Design review of a minibinder against a Pyrobaculum transcription factor IIB protein

The target was a transcription initiation factor IIB family protein from Pyrobaculum sp., possibly a single domain of it. The site was a largely hydrophobic helical surface, bordered by loops and several arginines.

Target sequence: MHGRERRLVKIGGEIRRVKGCTGLPQSVAEEAEALVKKYFDVVGGFPAEVVAVAVLWTAAKAAGAPRPLEDFLKCSKAEERRVRRVAWRLKEVMRLGRRPSVEDYVKTLAARVNLPASIVKAAVELLERNRRVLAGKNPWVSAAVALWLASFKKLGPLSSRPPRLFQAWRR

Starting binder, 76 residues: SPAEEFERVNNAIMSLLEEQGDLFDREGIEALAEDIEEYLREIEERLPSMPPERRRRAEEMVRAGYEFLRRLRERL

Backbone model:
């Protein structure tokens, strides 16, 4: 069984358990499972109990029946701060109305650090040039590396030698 | 100075990692640290061939980079 499929099964189980405990409609649970599948690159690496609460809370709000996060946390061992972080990231990506691009991940992180647009653009270019190596890797990590390298290159006494991204992942 | 500006960027990125650390798995952080270290080592190899002014600035930047790397590894 592939790691993604195993993670989806585990998260799905947590979704159904929390849905049962909270009394949410089946349609909300179905939407929560759809959110996990659609945004797996965003949420799939977090603990299943955290993801389940985050996507159920988000789905209930989207269905026009928002409930306090506390109602979900009573049904889970998930830590509130972690749930809020995952829900926030999910909300930011969802505003795009499409599948996230490398640019979207970079911009989401960069907005919190007030980086110049030139650094953001350079980071996006680094990610796009290395798309093959980055396929299937954690996009938040990829974006952080790209922002760091772009900043070093802009501010430093740089050669034209291209950065070597994600060497540890090439094997 | 360029090194001070880079340190501010590093602090901002580190703050992101701390605040949103659950988005960054351990394997991802390890890969980040290894890539940064390899890049810094490549720059260090070129230091002797740089003009003195450029070399001094590069040394400051590399020092800031190793401090960032140290902070990353503390999270592991």
């Amino acid at each position: 069984m592939h790691g993604r499929e195993r993670r989806l099964v585990k998260i799905g189980g947590e979704i159904r358990r929390v849905k049962g405990c909270t009394g949410l409609p089946q349609s909300v649970a179905e939407e929560a499972e759809a959110l996990v599948k659609k945004y797996f690159d965003v949420v799939g690496g977090f603990p299943a109990e955290v993801v389940a609460v985050a996507v159920l809370w988000t789905a209930a709000k989207a269905a026009g029946a928002p409930r306090p996060l506390e109602d979900f946390l009573k049904c889970s061992k998930a830590e509130e701060r972690r749930v809020r972080r995952v829900a926030w990231r999910l909300k930011e990506v969802m505003r795009l109305g499409r599948r996230p691009s490398v640019e979207d991940y970079v911009k989401t992180l960069a907005a919190r650090v007030n980086l110049p647009a030139s650094i953001v653009k350079a980071a996006v270019e680094l990610l796009e040039r290395n798309r093959r190596v980055l396929a299937g890797k954690n996009p938040w990590v990829s974006a952080a590396v790209a922002l760091w390298l772009a900043s070093f290159k802009k501010l430093g006494p740089l050669s034209s030698r291209p950065p070597r991204l994600f060497q540890a992942w090439r094997r | 100075s360029p090194a001070e500006e880079f340190e501010r960027v590093n602090n901002a990125i580190m703050s992101l990692l701390e605040e949103q650390g659950d988005l960054f798995d351990r394997e991802g952080i390890e890969a980040l640290a290894e890539d940064i270290e390899e890049y810094l080592r490549e720059i260090e190899e070129r230091l002797p061939s740089m003009p003195p002014e450029r070399r001094r600035r590069a040394e400051e930047m590399v020092r800031a980079g190793y401090e960032f790397l140290r902070r990353l590894r503390e999270r592991l």

Every structure described here was a computed model, and every binding outcome was predicted from such models rather than measured. Each step mutated the best design so far, called the parent, which stayed the same unless a mutation was carried forward.

Step 1. L23E replaced a binder loop leucine that lay against target Phe46, Arg89 and Trp140 and made a backbone hydrogen bond to Asn138. Predicted affinity fell. The variant could not be placed reliably on the target, so the cost of losing nonpolar packing could only be inferred.

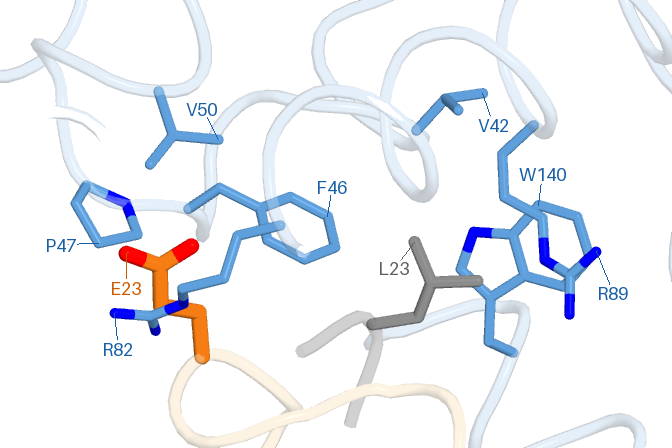
L23E laid onto the parent's pose, with the old side chain gray, the new one orange, and target residues including Phe46, Arg89 and Trp140 blue. Dashes in these pictures mark polar contacts in a single prediction; the description keeps to bonds found in a majority of the models.

Step 2. I36E changed an isoleucine in the binder's second helix that rested on target Trp148. The modelled interaction got much weaker. No dependable pose emerged, but a charge was probably a poor substitute for hydrocarbon against the indole ring.

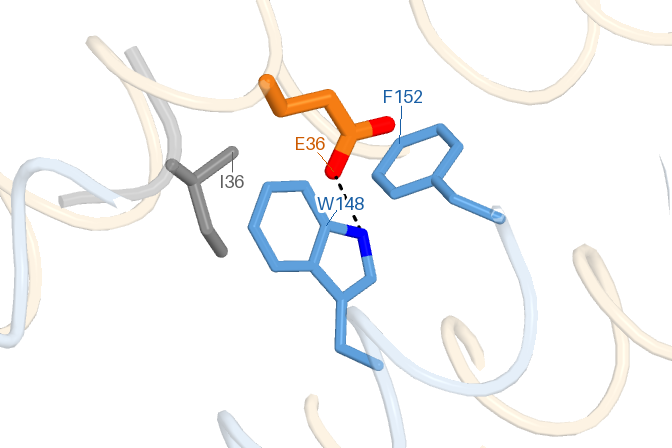
I36E with target Trp148 and Phe152.

Step 3. V9M lengthened a side chain in the binder's first helix that touched target Leu115 and Ser151. This was predicted to weaken binding. Methionine kept Leu115 but traded Ser151 for Pro116, suggesting that compact valine fitted this spot better.

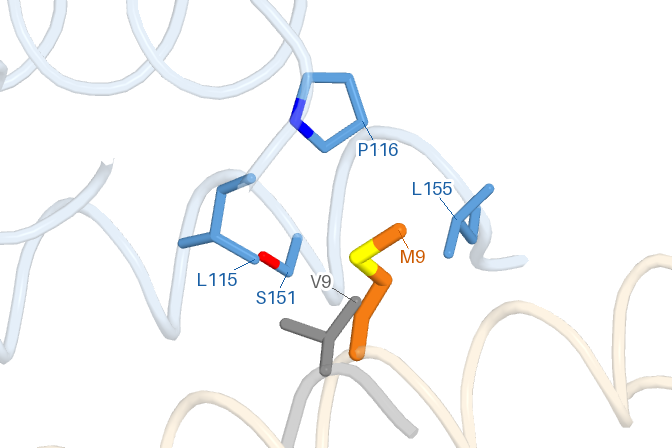
V9M among target Leu115, Pro116, Ser151 and Leu155.

Step 4. Q20H altered a binder loop glutamine lying against target Arg85 and Arg89. Predicted affinity rose, and the mutation was carried forward. Histidine both packed against and hydrogen-bonded to target Arg112, a pairing that plausibly helped because a neutral imidazole offers a flat face and an acceptor nitrogen.

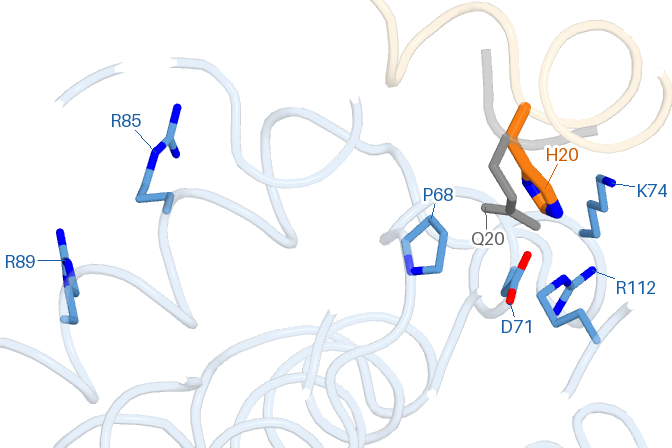
Q20H with target residues including Arg85, Arg89 and Arg112.

Step 5. I29L changed a residue in the binder's second helix that had no consistent target contact. The modelled interaction got stronger, making this variant the parent. Leucine only grazed target Val141, while binder Phe24 gained contact with target Leu109. The benefit may have been indirect, through the seating of the binder loop.

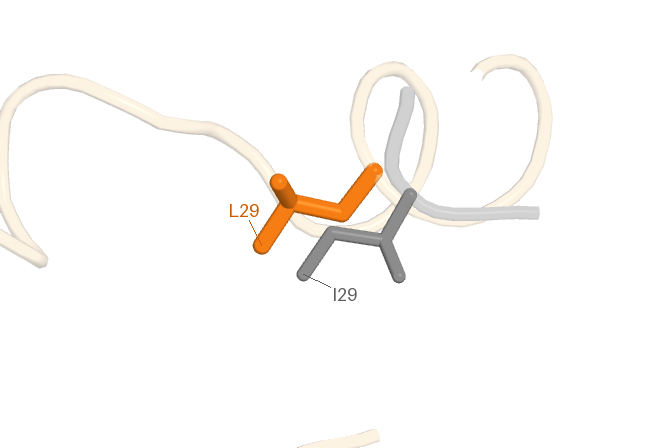
I29L, with no target residue near enough to draw.

Step 6. D22L replaced a binder loop aspartate that brushed target Arg81, Arg84 and Arg85. Predicted affinity fell sharply. Leucine reached target Trp140, but binder Leu23 lost both that contact and its backbone bond to target Asn138, and binder Phe24 left target Leu109. The new side chain appeared to compete with its neighbour for the tryptophan.

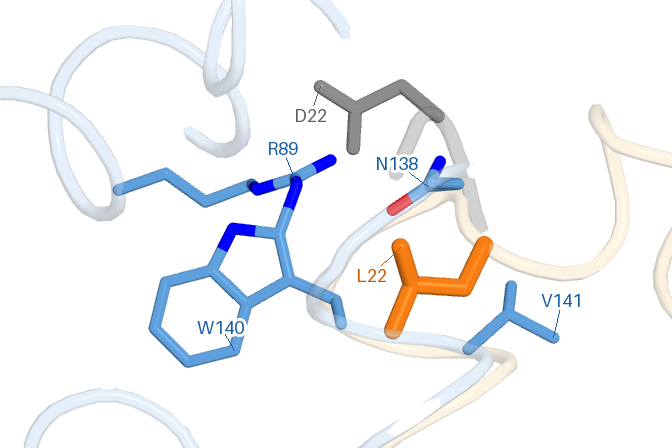
D22L with target Arg89, Asn138, Trp140 and Val141, the parent laid onto the new pose.

Step 7. E5D shortened a glutamate in the binder's first helix that leaned on target Leu155. The mutation was predicted to weaken binding greatly. Aspartate met target Pro116 and Ile119 instead, the pose shifted, and binder Phe6, Val9 and Ile13 lost contact with target Leu155, Ser151 and Leu147, respectively. New contacts elsewhere apparently did not compensate.

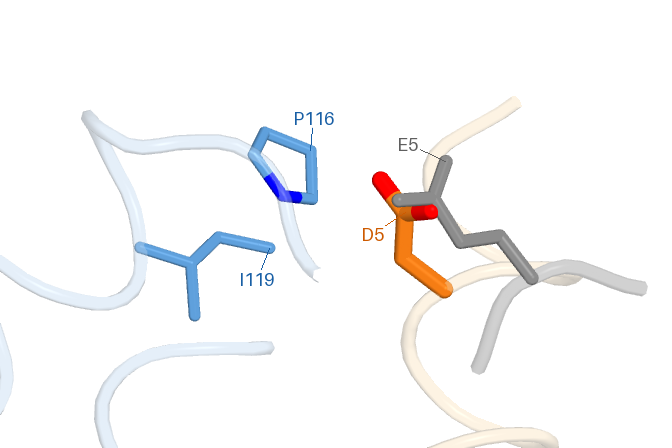
E5D with target Pro116 and Ile119, the parent laid onto the new pose.

Step 8. L23E was tried on the current parent, where the leucine touched target Trp88 and Trp140 and made a backbone bond to Asn138. The modelled interaction got far weaker. Glutamate kept that bond, formed a salt bridge with target Arg89 and hydrogen-bonded to Trp140. However, binder Phe6, Ile13 and Leu16 each lost hydrophobic packing, which probably outweighed the polar gains.

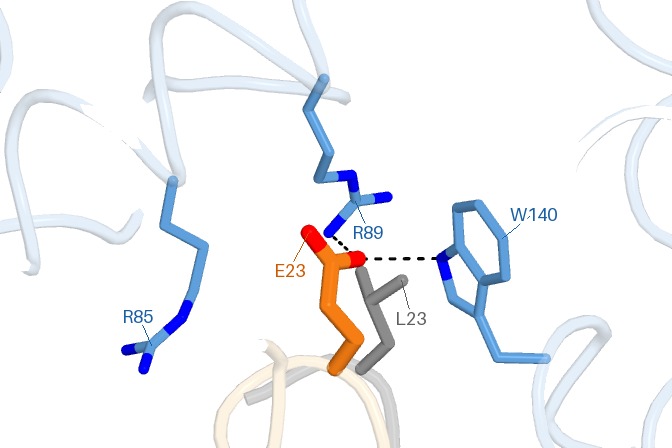
L23E with target Arg85, Arg89 and Trp140, the parent laid onto the new pose.

Step 9. A31G removed a methyl group in the binder's second helix that sat against target Trp169. Predicted affinity held about level, and the parent stayed. Glycine only skimmed the tryptophan, suggesting that the methyl contact contributed little.

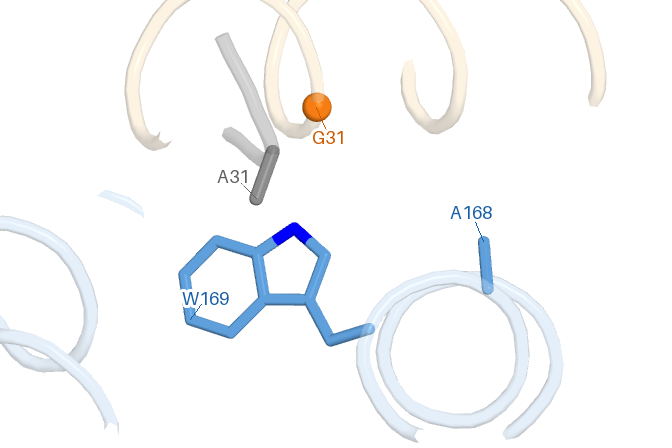
A31G beside target Ala168 and Trp169.

Step 10. L29W enlarged the binder leucine that grazed target Val141. Predicted affinity fell steeply. Tryptophan found no lasting target contact, while binder Phe24, Asp25 and Leu40 lost their links to target Leu109, Asn138 and Trp148, respectively. As in step 5, the position seemed to act through its surroundings, which suited leucine but not a bulky ring.

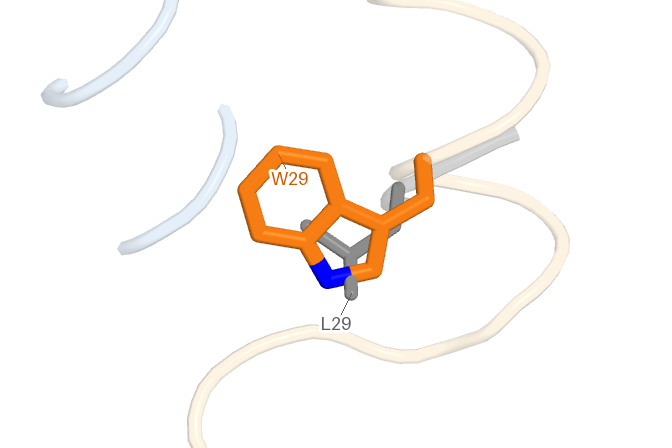
L29W, with no target residue near enough to draw.

Step 11. L32F replaced a leucine in the binder's second helix that contacted target Val145. It was predicted to strengthen binding and was carried forward. Phenylalanine kept Val145 and also reached target Ala144 and Trp148. The broader ring likely filled this hydrophobic patch better, although binder Ile43 lost contact with target Leu158.

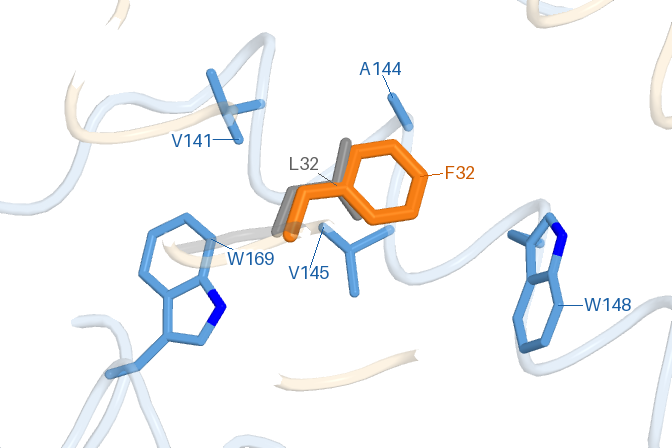
L32F with target residues including Ala144, Val145 and Trp148.

Step 12. E5D was repeated on the new parent, whose glutamate still leaned on target Leu155. The modelled interaction was essentially unchanged, and the mutation was not kept. Aspartate again met target Pro116 and Ile119, and contacts along the binder's first helix were reshuffled. The difference from step 7 suggested that binder Phe32 made the change tolerable, though the contacts did not show how.

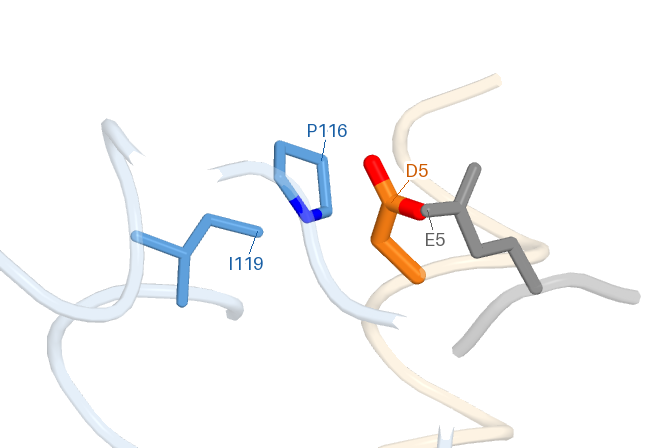
E5D beside target Pro116 and Ile119, the parent laid onto the new pose.

Step 13. F24H changed a binder loop phenylalanine nestled among target Leu109, Trp140 and Val141. A large fall in predicted affinity followed. Histidine held no consistent contact, the pose shifted, and binder His20 and Leu23 lost their hydrogen bonds to target Arg112 and Asn138. The smaller, more polar ring probably could not anchor the loop.

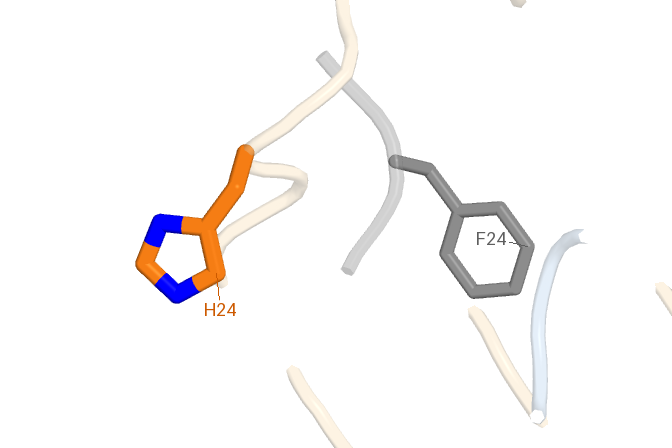
F24H, the parent laid onto the new pose, with no target residue near enough to draw.

Step 14. I43V trimmed a side chain in the binder's second helix that touched target Phe152 and Pro163. Predicted binding hardly moved, so the parent remained. Valine kept Phe152 and exchanged Pro163 for target Leu158, apparently enough packing even though binder Arg46 lost its hydrogen bond to target Ser159.

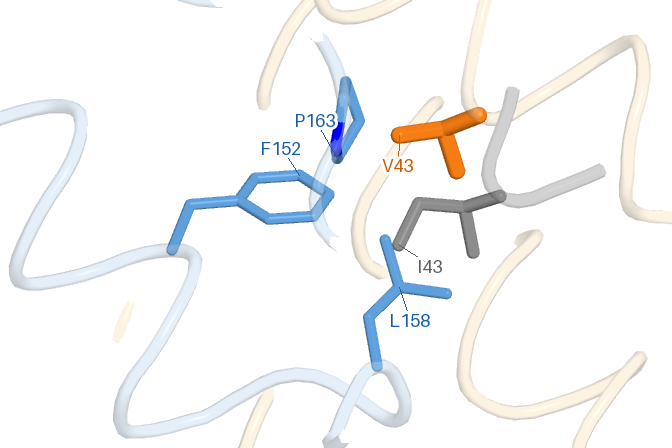
I43V with target Phe152, Leu158 and Pro163.

Step 15. L23E was made in a parent whose leucine now lay against target Pro68 and Trp140, with the same backbone bond to Asn138. The modelled interaction got weaker. Glutamate retained that bond and hydrogen-bonded to Trp140, but binder Phe6, Ile13 and Leu16 lost the same packing as in step 8. A charge here again seemed to unsettle the first helix.

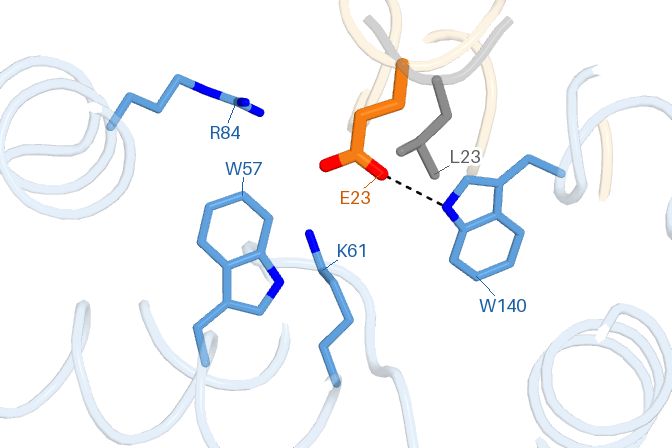
L23E with target Trp57, Lys61, Arg84 and Trp140, the parent laid onto the new pose.

Step 16. G28A added a methyl group to a glycine in the binder's second helix that lightly touched target Val141 and Trp169. This was predicted to weaken binding substantially. Alanine settled against Val141, but binder His20, Phe24 and Ile43 lost packing with target Arg112, Leu109 and Pro163, respectively. Even a methyl may have held the surfaces apart.

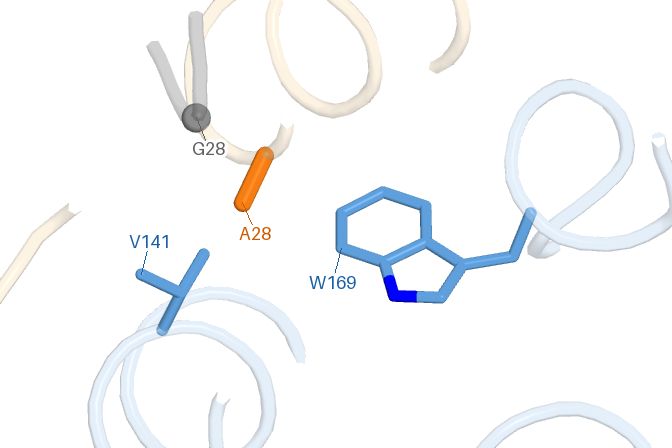
G28A with target Val141 and Trp169.

Step 17. D25T replaced a binder loop aspartate that hydrogen-bonded to target Asn138. Predicted affinity fell by a wide margin. Threonine contacted target Arg170 instead, binder His20 lost packing with target Arg112, and binder Glu34 lost its salt bridge to target Arg171. The aspartate's bond had probably helped position the loop and the adjoining helix.

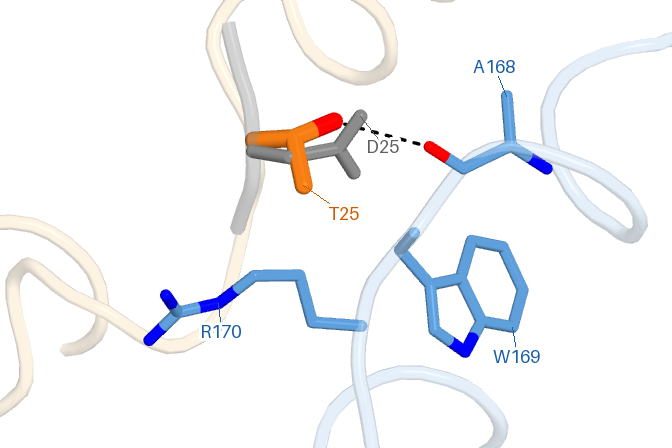
D25T with target Ala168, Trp169 and Arg170, the parent laid onto the new pose.

The best design carried Q20H/I29L/L32F. Its predicted binding was far stronger than that of the starting binder, and its interface was modelled with confidence.

Final sequence: SPAEEFERVNNAIMSLLEEHGDLFDREGLEAFAEDIEEYLREIEERLPSMPPERRRRAEEMVRAGYEFLRRLRERL

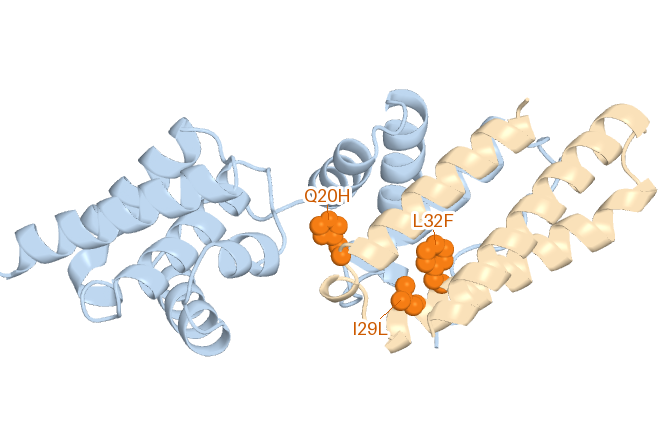
The final complex, with the target pale blue, the binder pale orange and the Q20H/I29L/L32F side chains as orange spheres.

The predictions favored a binder that covered the hydrophobic surface around target Trp148 and Phe152. Binder Phe6, Ile13, Phe32, Ile36, Tyr39 and Leu40 supplied much of that cover. An aromatic ring was preferred to leucine at position 32, a nonpolar side chain to a charge at 36, and valine to methionine at nearby position 9.

They also favored a closely fitted binder loop: His20 hydrogen-bonded to target Arg112, nonpolar Leu23 and Phe24 against target Trp140, and Asp25 bonded to target Asn138. Just beyond it, the binder did best with glycine at 28 and leucine at 29, while positions 31 and 43 tolerated slightly smaller residues. The models argued against leucine at binder position 22, glutamate at 23, histidine at 24, threonine at 25 and added bulk at 28 or 29, and they tolerated aspartate at 5 only alongside binder Phe32. New local contacts were generally not favored when they cost the loop or first helix its existing packing.